# Reading a minibinder's interface with a DUF4157 protein

The starting design is a helical, 94-residue minibinder, modelled against a DUF4157 domain-containing protein from Gemmatimonadota.

Target: MERSTTQHDAGFVARLVGSLIGRPVALPVDLVRRYPELGEARWRVGGLPPRVGGWCLGQRTVAGITLGRCIWLAPGARVAPELLLHELCHVRQFGRGRAFPFLYVWESLRRGYHQNRFEAEADAFARGVLAERPPA

Starting design: DDDLEDILYYLGVLLQQQYLRRVLEKNEDKEEIYEATDEAFEAPESEEELLKAAMKERLEILVDYGDDDDAKRAAEAALDEDSEEAFFAFFFLA

In silico complex, binder last:
């Protein structure tokens, strides 16, 4: 029987890199089939971005955060379609133009996270998709 | 790669949120600042103009109301250059 020392070294290095920028993840096939628009994003798990999002909200981490086309999910976060579609809406908001992060931050400063119009839009988007295509 | 640069830029903009919150909460003029900023974000007719206005307004707030002398000097230098490249470089390092 051959021991795979190379596999263990590669796994260790991958875990170190993943602790900083997260790791790519594939969504469950049935979710992507039901909601093919989720393919517009690059999905990652872990790393610093969810912690940065949490810090901005006074929490240790957030369940998901979107930066550009990339979405990070916190480790152990439930992969609920509502969360995924909410974050996808942010991908589309980033795609409208490079000013979006400034508008988002200003909205949060003025009205708070829960009254932020971009968060309300993302919630409405997710609920709209789920109303049309309920989970199986 | 290019994703990393964009990610750092976006993180920089988001992290500045806490400093801006502190600066604005300390100011008796914050409602005037909010109104002026809203007008600055509504006036532009293109995405390019909106981006420049947003970056410039952020730098002006830091110059006028900030309490970090190094950040104020950097923001003043970016405003003097008055270019998207200078504004972008400032926020990349935020």
């Amino acid at each position: 029987m051959e021991r795979s020392t190379t596999q263990h070294d590669a796994g260790f290095v991958a875990r170190l890199v993943g602790s900083l920028i997260g790791r790519p993840v594939a969504l469950p096939v049935d979710l992507v089939r039901r909601y093919p628009e989720l393919g517009e994003a690059r999905w990652r798990v872990g790393g610093l971005p969810p912690r940065v999002g949490g810090w901005c909200l006074g929490q240790r981490t957030v369940a998901g955060i979107t930066l550009g086309r990339c979405i990070w999910l916190a480790p152990g976060a439930r992969v609920a379609p509502e969360l995924l579609l909410h974050e996808l809406c942010h991908v589309r908001q980033f795609g409208r133009g490079r000013a979006f992060p400034f508008l988002y931050v200003w909205e949060s400063l003025r009205r708070g996270y829960h009254q932020n119009r971009f968060e309300a839009e993302a919630d409405a988007f997710a609920r709209g998709v789920l109303a049309e295509r309920p989970p199986a | 790669d290019d994703d990393l640069e964009d990610i750092l830029y976006y993180l920089g903009v988001l992290l500045q949120q806490q400093y801006l919150r502190r600066v604005l909460e300390k100011n008796e003029d914050k409602e005037e600042i909010y109104e002026a900023t809203d007008e600055a974000f509504e006036a532009p007719e293109s995405e390019e103009e909106l981006l420049k206005a947003a970056m410039k307004e952020r730098l002006e707030i830091l110059v006028d109301y900030g309490d970090d002398d190094d950040a104020k000097r950097a923001a003043e230098a970016a405003l003097d250059e008055d270019s998207e490249e200078a504004f972008f470089a400032f926020f990349f390092l935020a």

Binder helix 1 runs along a largely hydrophobic target surface, from Trp72 past Leu67 and Pro101 to Leu109. Helix 2 meets the target's Trp106 and Arg110, and helix 3 covers its Arg98, Ala99 and Phe102.

Every structure and outcome here is computed, and none is measured. Each mutant is made from, and compared with, the best binder so far, called the parent.

## p.Tyr10Leu

Is this mutant predicted to bind more or less avidly than the parent? Far less avidly. Tyr10, on helix 1, nestles against the target's Leu67, Gly68, Phe94 and Pro101. Leucine yields no reliable binding model, perhaps because it is too short to span that patch.

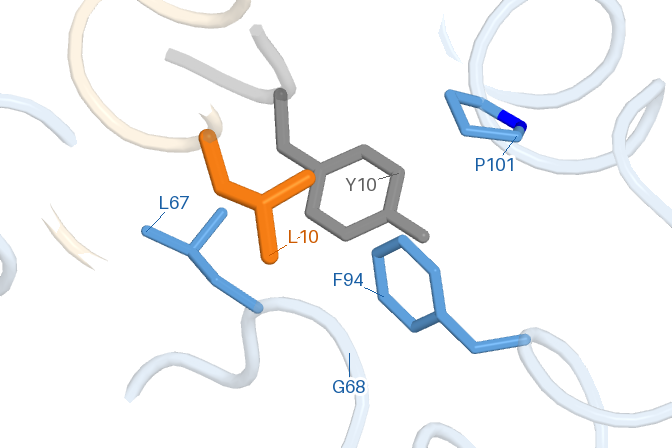
The p.Tyr10Leu site with target Leu67, Gly68, Phe94 and Pro101; close-ups show old side chains in gray, new in orange and target residues in blue. Each close-up shows one of several predicted models, with close polar atoms joined by dashes; only those that persist from model to model count as bonds in the text.

## p.Leu15Ile + p.Thr37Val

Does this pair undermine the parent's predicted binding? No, it builds on it and becomes the parent. On helix 1, Ile15 keeps the target's Trp55 but loses Val52. On helix 2, Val37 replaces threonine's hydroxyl with a methyl, plausibly suiting the target's Trp106. Binder Glu84 also gains a salt bridge to target Arg98. Neither mutation can be credited alone.

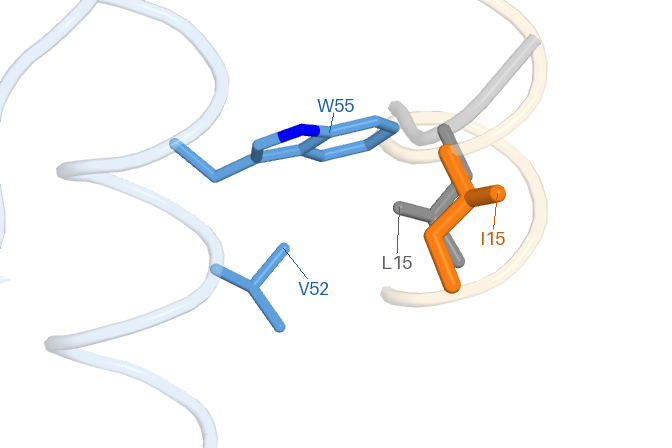
The p.Leu15Ile site with target Val52 and Trp55.

## p.Asp3Ala

Would this mutant bind better or worse than the parent? Worse, by prediction. Asp3, early in helix 1, forms a salt bridge with the target's Arg42. Alanine merely rests against target Arg44, so the missing charge is a likely cause.

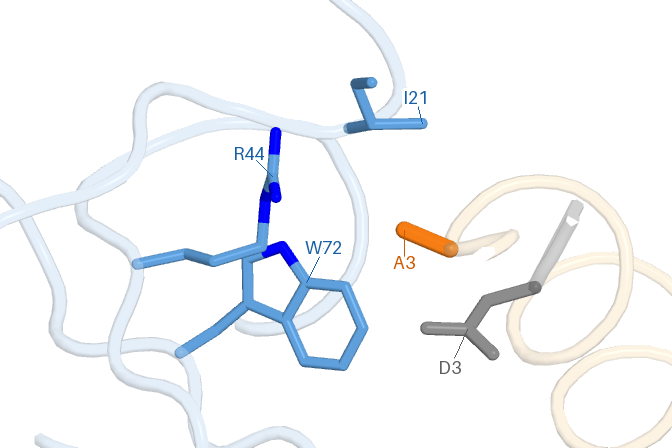
The p.Asp3Ala site with target Ile21, Arg44 and Trp72, the old binder overlaid on the new pose.

## p.Val13Trp

If this mutation were made, would binding suffer? Yes, it is expected to. Val13, on helix 1, contacts the target's Pro101 and Phe102. Tryptophan hydrogen-bonds to Pro101's backbone and reaches Tyr104 and Val105, but both it and binder Tyr9 lose Phe102. Its bulk probably disturbs the fit.

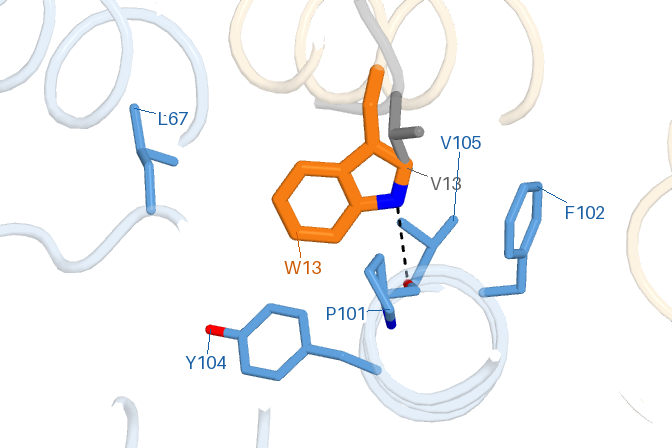
The p.Val13Trp site with target Pro101, Phe102, Tyr104 and Val105.

## p.Glu47Arg + p.Leu51Phe

Can you tell whether this mutant binds more or less avidly? Far less avidly, in the prediction. In the parent's helix 3, Glu47 hydrogen-bonds to the backbone of target Arg98 and Ala99, while Leu51 lies against both and Phe102. No dependable complex emerges for the mutant. Arginine's reversed charge or phenylalanine's bulk could be responsible.

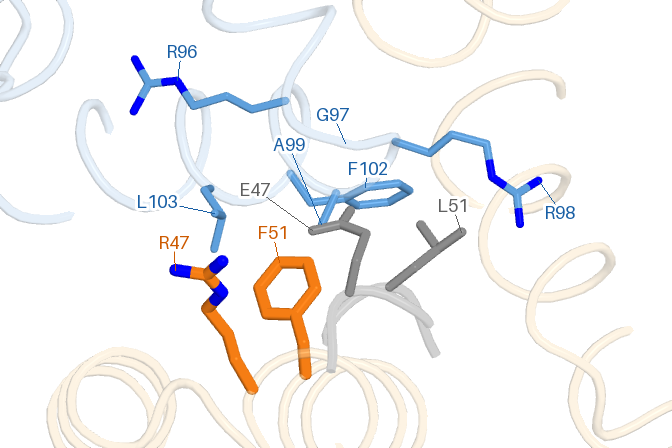
The p.Glu47Arg + p.Leu51Phe mutant overlaid on the parent's pose, with target Arg98, Ala99 and Phe102.

## p.Leu50Ile

Does this mutation undermine what the parent does well? Yes, predicted binding falls sharply. Leu50, on helix 3, touches the target's Ala99 and Leu103, whereas isoleucine keeps only Ala99. So small a contact change hardly explains the drop; branching nearer the backbone may fit poorly here.

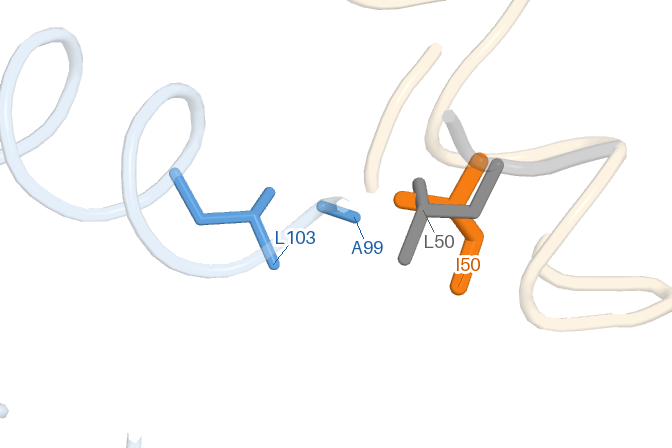
The p.Leu50Ile site with target Ala99 and Leu103.

## p.Ile7Leu + p.Tyr10His

Is this mutant expected to bind better or worse? Much worse. On helix 1, Leu7 keeps the target's Trp72 and adds Ile21 and Pro49, while His10 loses Gly68. The smaller, more polar ring may suit this hydrophobic patch poorly, though the two effects cannot be separated.

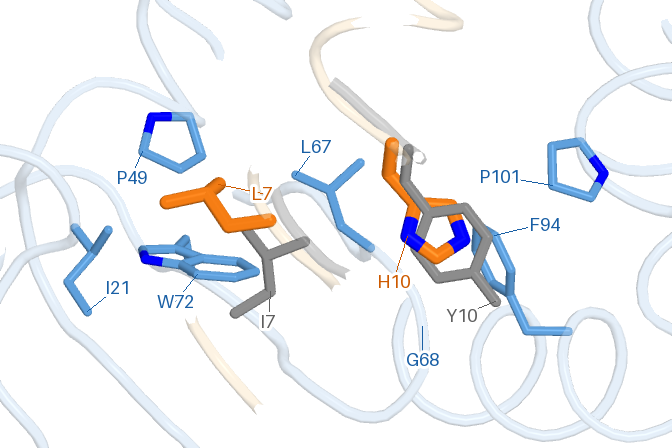
The p.Ile7Leu + p.Tyr10His sites with target Ile21, Pro49, Leu67, Gly68 and Trp72.

## p.Asp3Lys + p.Phe41Trp

Would binding suffer with these mutations? Yes, according to the prediction. Lys3 loses the salt bridge to target Arg42, although binder Asp1 takes it over. On helix 2, Trp41 adds target Phe102 to its Leu103 and Trp106 contacts. Losing Asp3 is a plausible cause, as with alanine, but tryptophan may contribute.

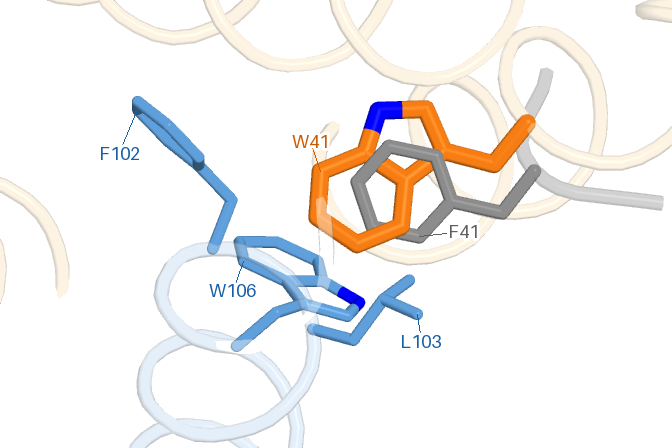
The p.Phe41Trp site with target Phe102, Leu103 and Trp106.

## p.Ile33Leu + p.Val37Trp

Should we expect more or less avid binding? Far less avid. In the parent's helix 2, Ile33 only grazes the target's Trp106, while Val37 sits against it. The mutant finds no convincing placement, possibly because tryptophan overfills valine's space, though Leu33 may also matter.

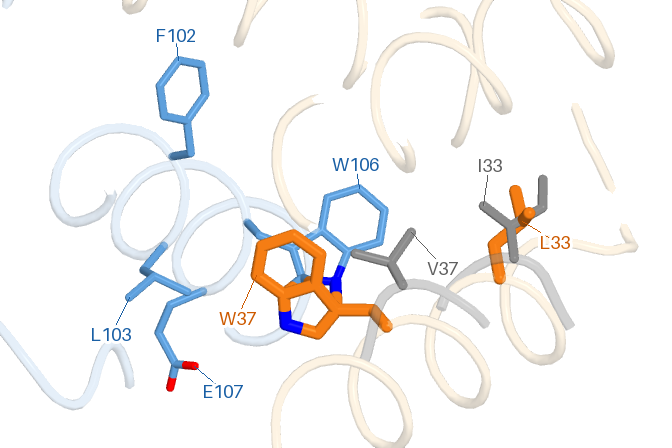
The p.Ile33Leu + p.Val37Trp sites with target Phe102, Leu103, Trp106 and Glu107.

## p.Leu51Tyr + p.Ala77Lys

Does this pair undermine predicted binding? No, it keeps pace, though the parent is retained. Tyr51 preserves leucine's contacts with target Arg98, Ala99 and Phe102, and position 77, on helix 4, makes no lasting contact either way. A ring seems tolerable at 51, pointing suspicion toward the earlier p.Glu47Arg.

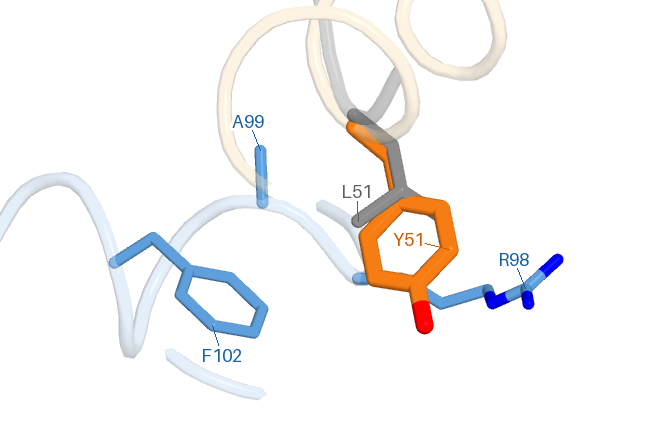
The p.Leu51Tyr site with target Arg98, Ala99 and Phe102.

## p.Gln18Lys

Would this mutant bind better or worse? Better, as modelled, and it becomes the parent. Gln18, on helix 1, lies against the target's Trp55 and Cys56. Lysine stays against Trp55 and hydrogen-bonds to its backbone, while binder Gln17 picks up Cys56. A long chain with a donor at its tip seems to suit this spot.

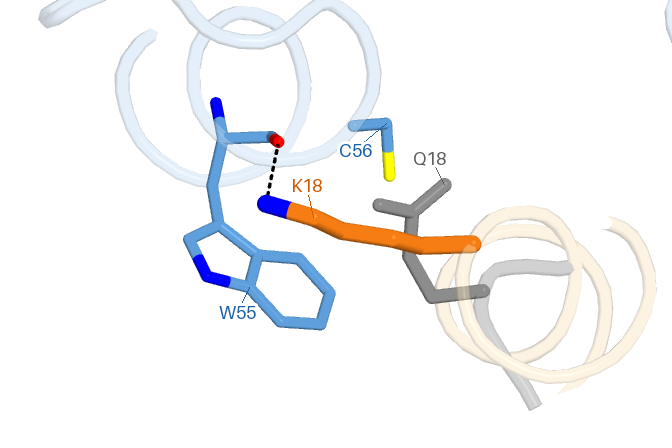
The p.Gln18Lys site with target Trp55 and Cys56.

## p.Tyr9Lys + p.Tyr10Gly

If both were made, would binding suffer? Yes, severely, by prediction. Lys9 gives up tyrosine's contact with target Phe102 and brings positive charge near Arg98. Gly10 abandons the patch Tyr10 fills, only brushing target Leu67. Repulsion and lost packing may both contribute.

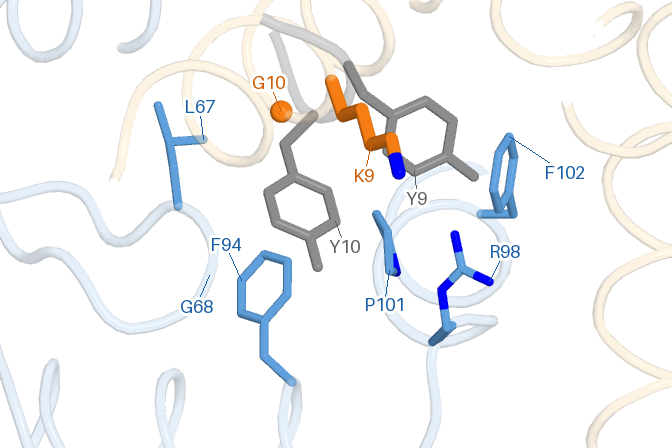
The p.Tyr9Lys + p.Tyr10Gly sites with target Leu67, Phe94, Arg98, Pro101 and Phe102.

## p.Val13Ala + p.Leu50Ala

Is predicted binding more or less avid here? Much less avid. This parent's Val13 meets target Pro101 and Phe102, and its Leu50 meets Ala99. With both trimmed, no trustworthy complex forms. Lost hydrophobic bulk is a reasonable explanation, but neither site can be singled out.

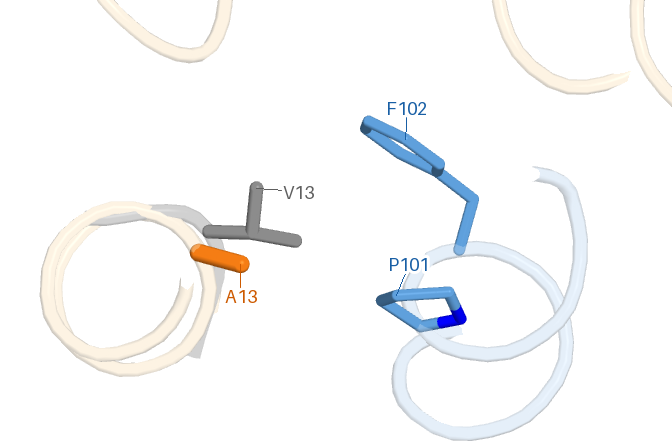
The p.Val13Ala site with target Pro101 and Phe102.

## p.Tyr10Met

Does methionine undermine the parent's predicted binding? Yes, it does. Met10 retains the target's Leu67, Gly68 and Phe94 but misses Pro101. A flexible chain apparently replaces only part of what tyrosine's broad ring provides.

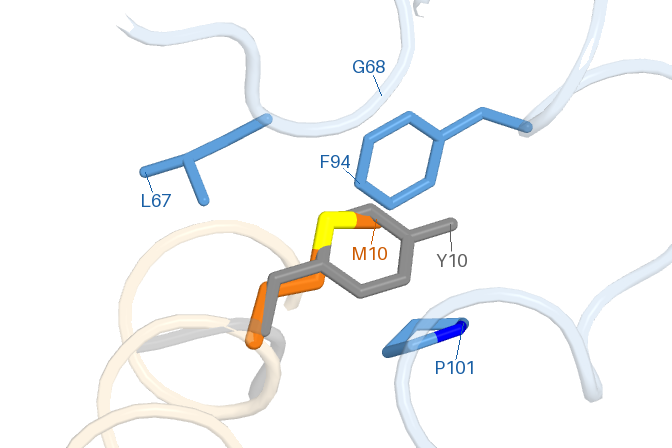
The p.Tyr10Met site with target Leu67, Gly68, Phe94 and Pro101.

## p.Leu24Glu

Would this mutant fare better or worse? Far worse, in computed binding. Leu24, late in helix 1, only skims the target's Trp106 and Leu109, yet glutamate leaves no credible bound arrangement. A charge may be costly beside these hydrophobic residues, or may unsettle the binder's own fold.

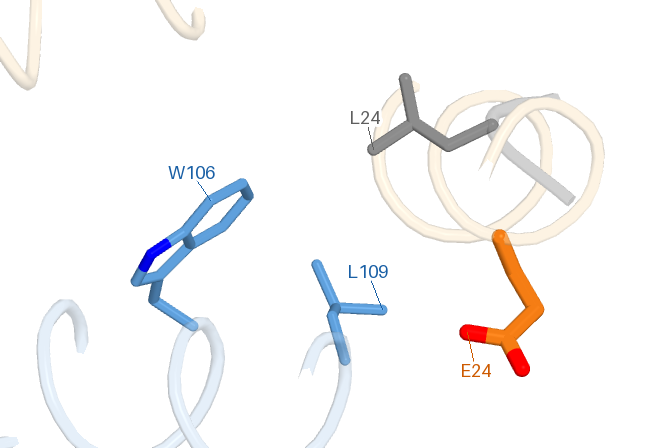
The p.Leu24Glu mutant overlaid on the parent's pose, with target Trp106 and Leu109.

## p.Gln16Ser + p.Leu51Tyr

Would these mutations make binding suffer? Yes, it is predicted to weaken. Tyr51 again keeps target Arg98, Ala99 and Phe102, and neither residue at 16, on helix 1, holds a target contact. The contacts therefore leave the decline unexplained, although serine generally favors helices less than glutamine.

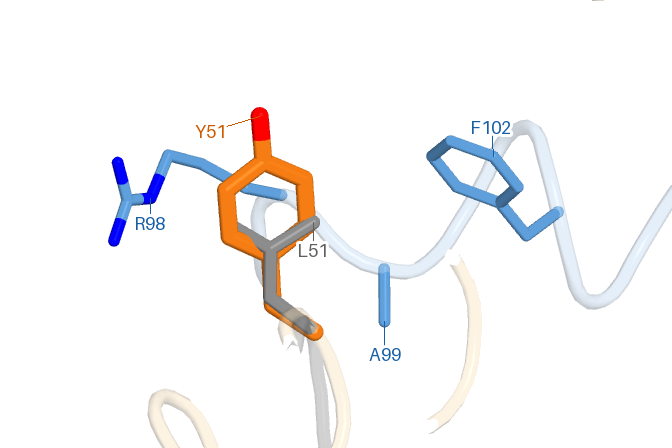
The p.Leu51Tyr site with target Arg98, Ala99 and Phe102.

## p.Val37Phe

Is this mutant modelled as more or less avid? Far less avid. Phenylalanine still touches the target's Trp106, as valine does, so no lost contact accounts for this. Taken with the Trp37 mutant, it suggests little room for a ring.

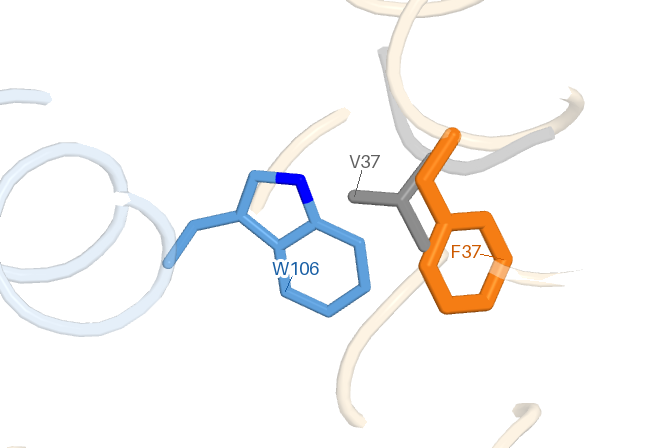
The p.Val37Phe site with target Trp106.

## p.Val13Ile + p.Arg58Phe

Does this pair undermine the parent? No, predicted binding improves, and both mutations are kept. Ile13 preserves the contacts with target Pro101 and Phe102. On helix 3, Phe58 keeps arginine's contact with Phe102 and adds Val105. Fuller hydrophobic packing probably helps, though neither mutation is tested alone.

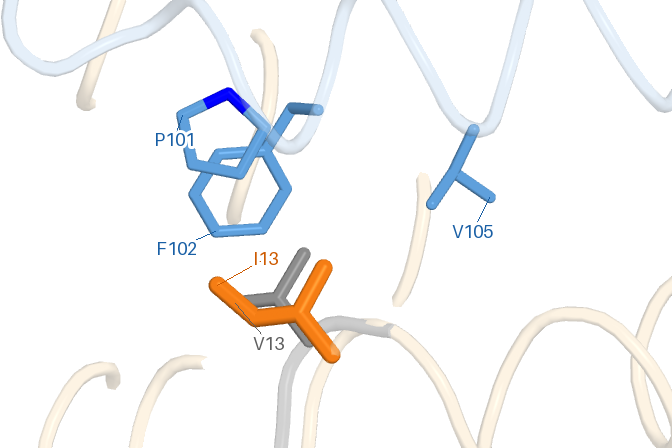
The p.Val13Ile site with target Pro101, Phe102 and Val105.

## What the target wants

This last mutant is the best overall, predicted to bind far better than the start through a confidently modelled interface. It carries p.Val13Ile + p.Leu15Ile + p.Gln18Lys + p.Thr37Val + p.Arg58Phe.

Final design: DDDLEDILYYLGILIQQKYLRRVLEKNEDKEEIYEAVDEAFEAPESEEELLKAAMKEFLEILVDYGDDDDAKRAAEAALDEDSEEAFFAFFFLA

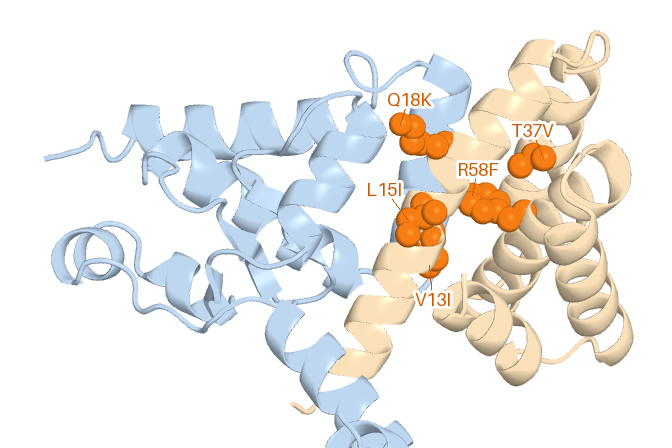
The final complex, with the target pale blue, the binder pale orange and side chains differing from the start as orange spheres.

The predictions favor close-fitting hydrophobic coverage of the target's Pro101, Phe102 and Trp106. On the binder, they favor tyrosine at 10, leucine at 24 and 50, and compact aliphatic side chains at 13 and 37. Phe58 appears useful, though only tested alongside Ile13.

Among polar contacts, they favor binder Asp3 facing target Arg42 and binder Lys18 reaching the backbone of target Trp55. Less certainly, they favor keeping binder Glu47 against the backbone of target Arg98 and Ala99.

They argue against shrinking binder position 10, placing bulky rings at 13 or 37, putting an acid at 24 and, tentatively, adding positive charge near the target's arginines.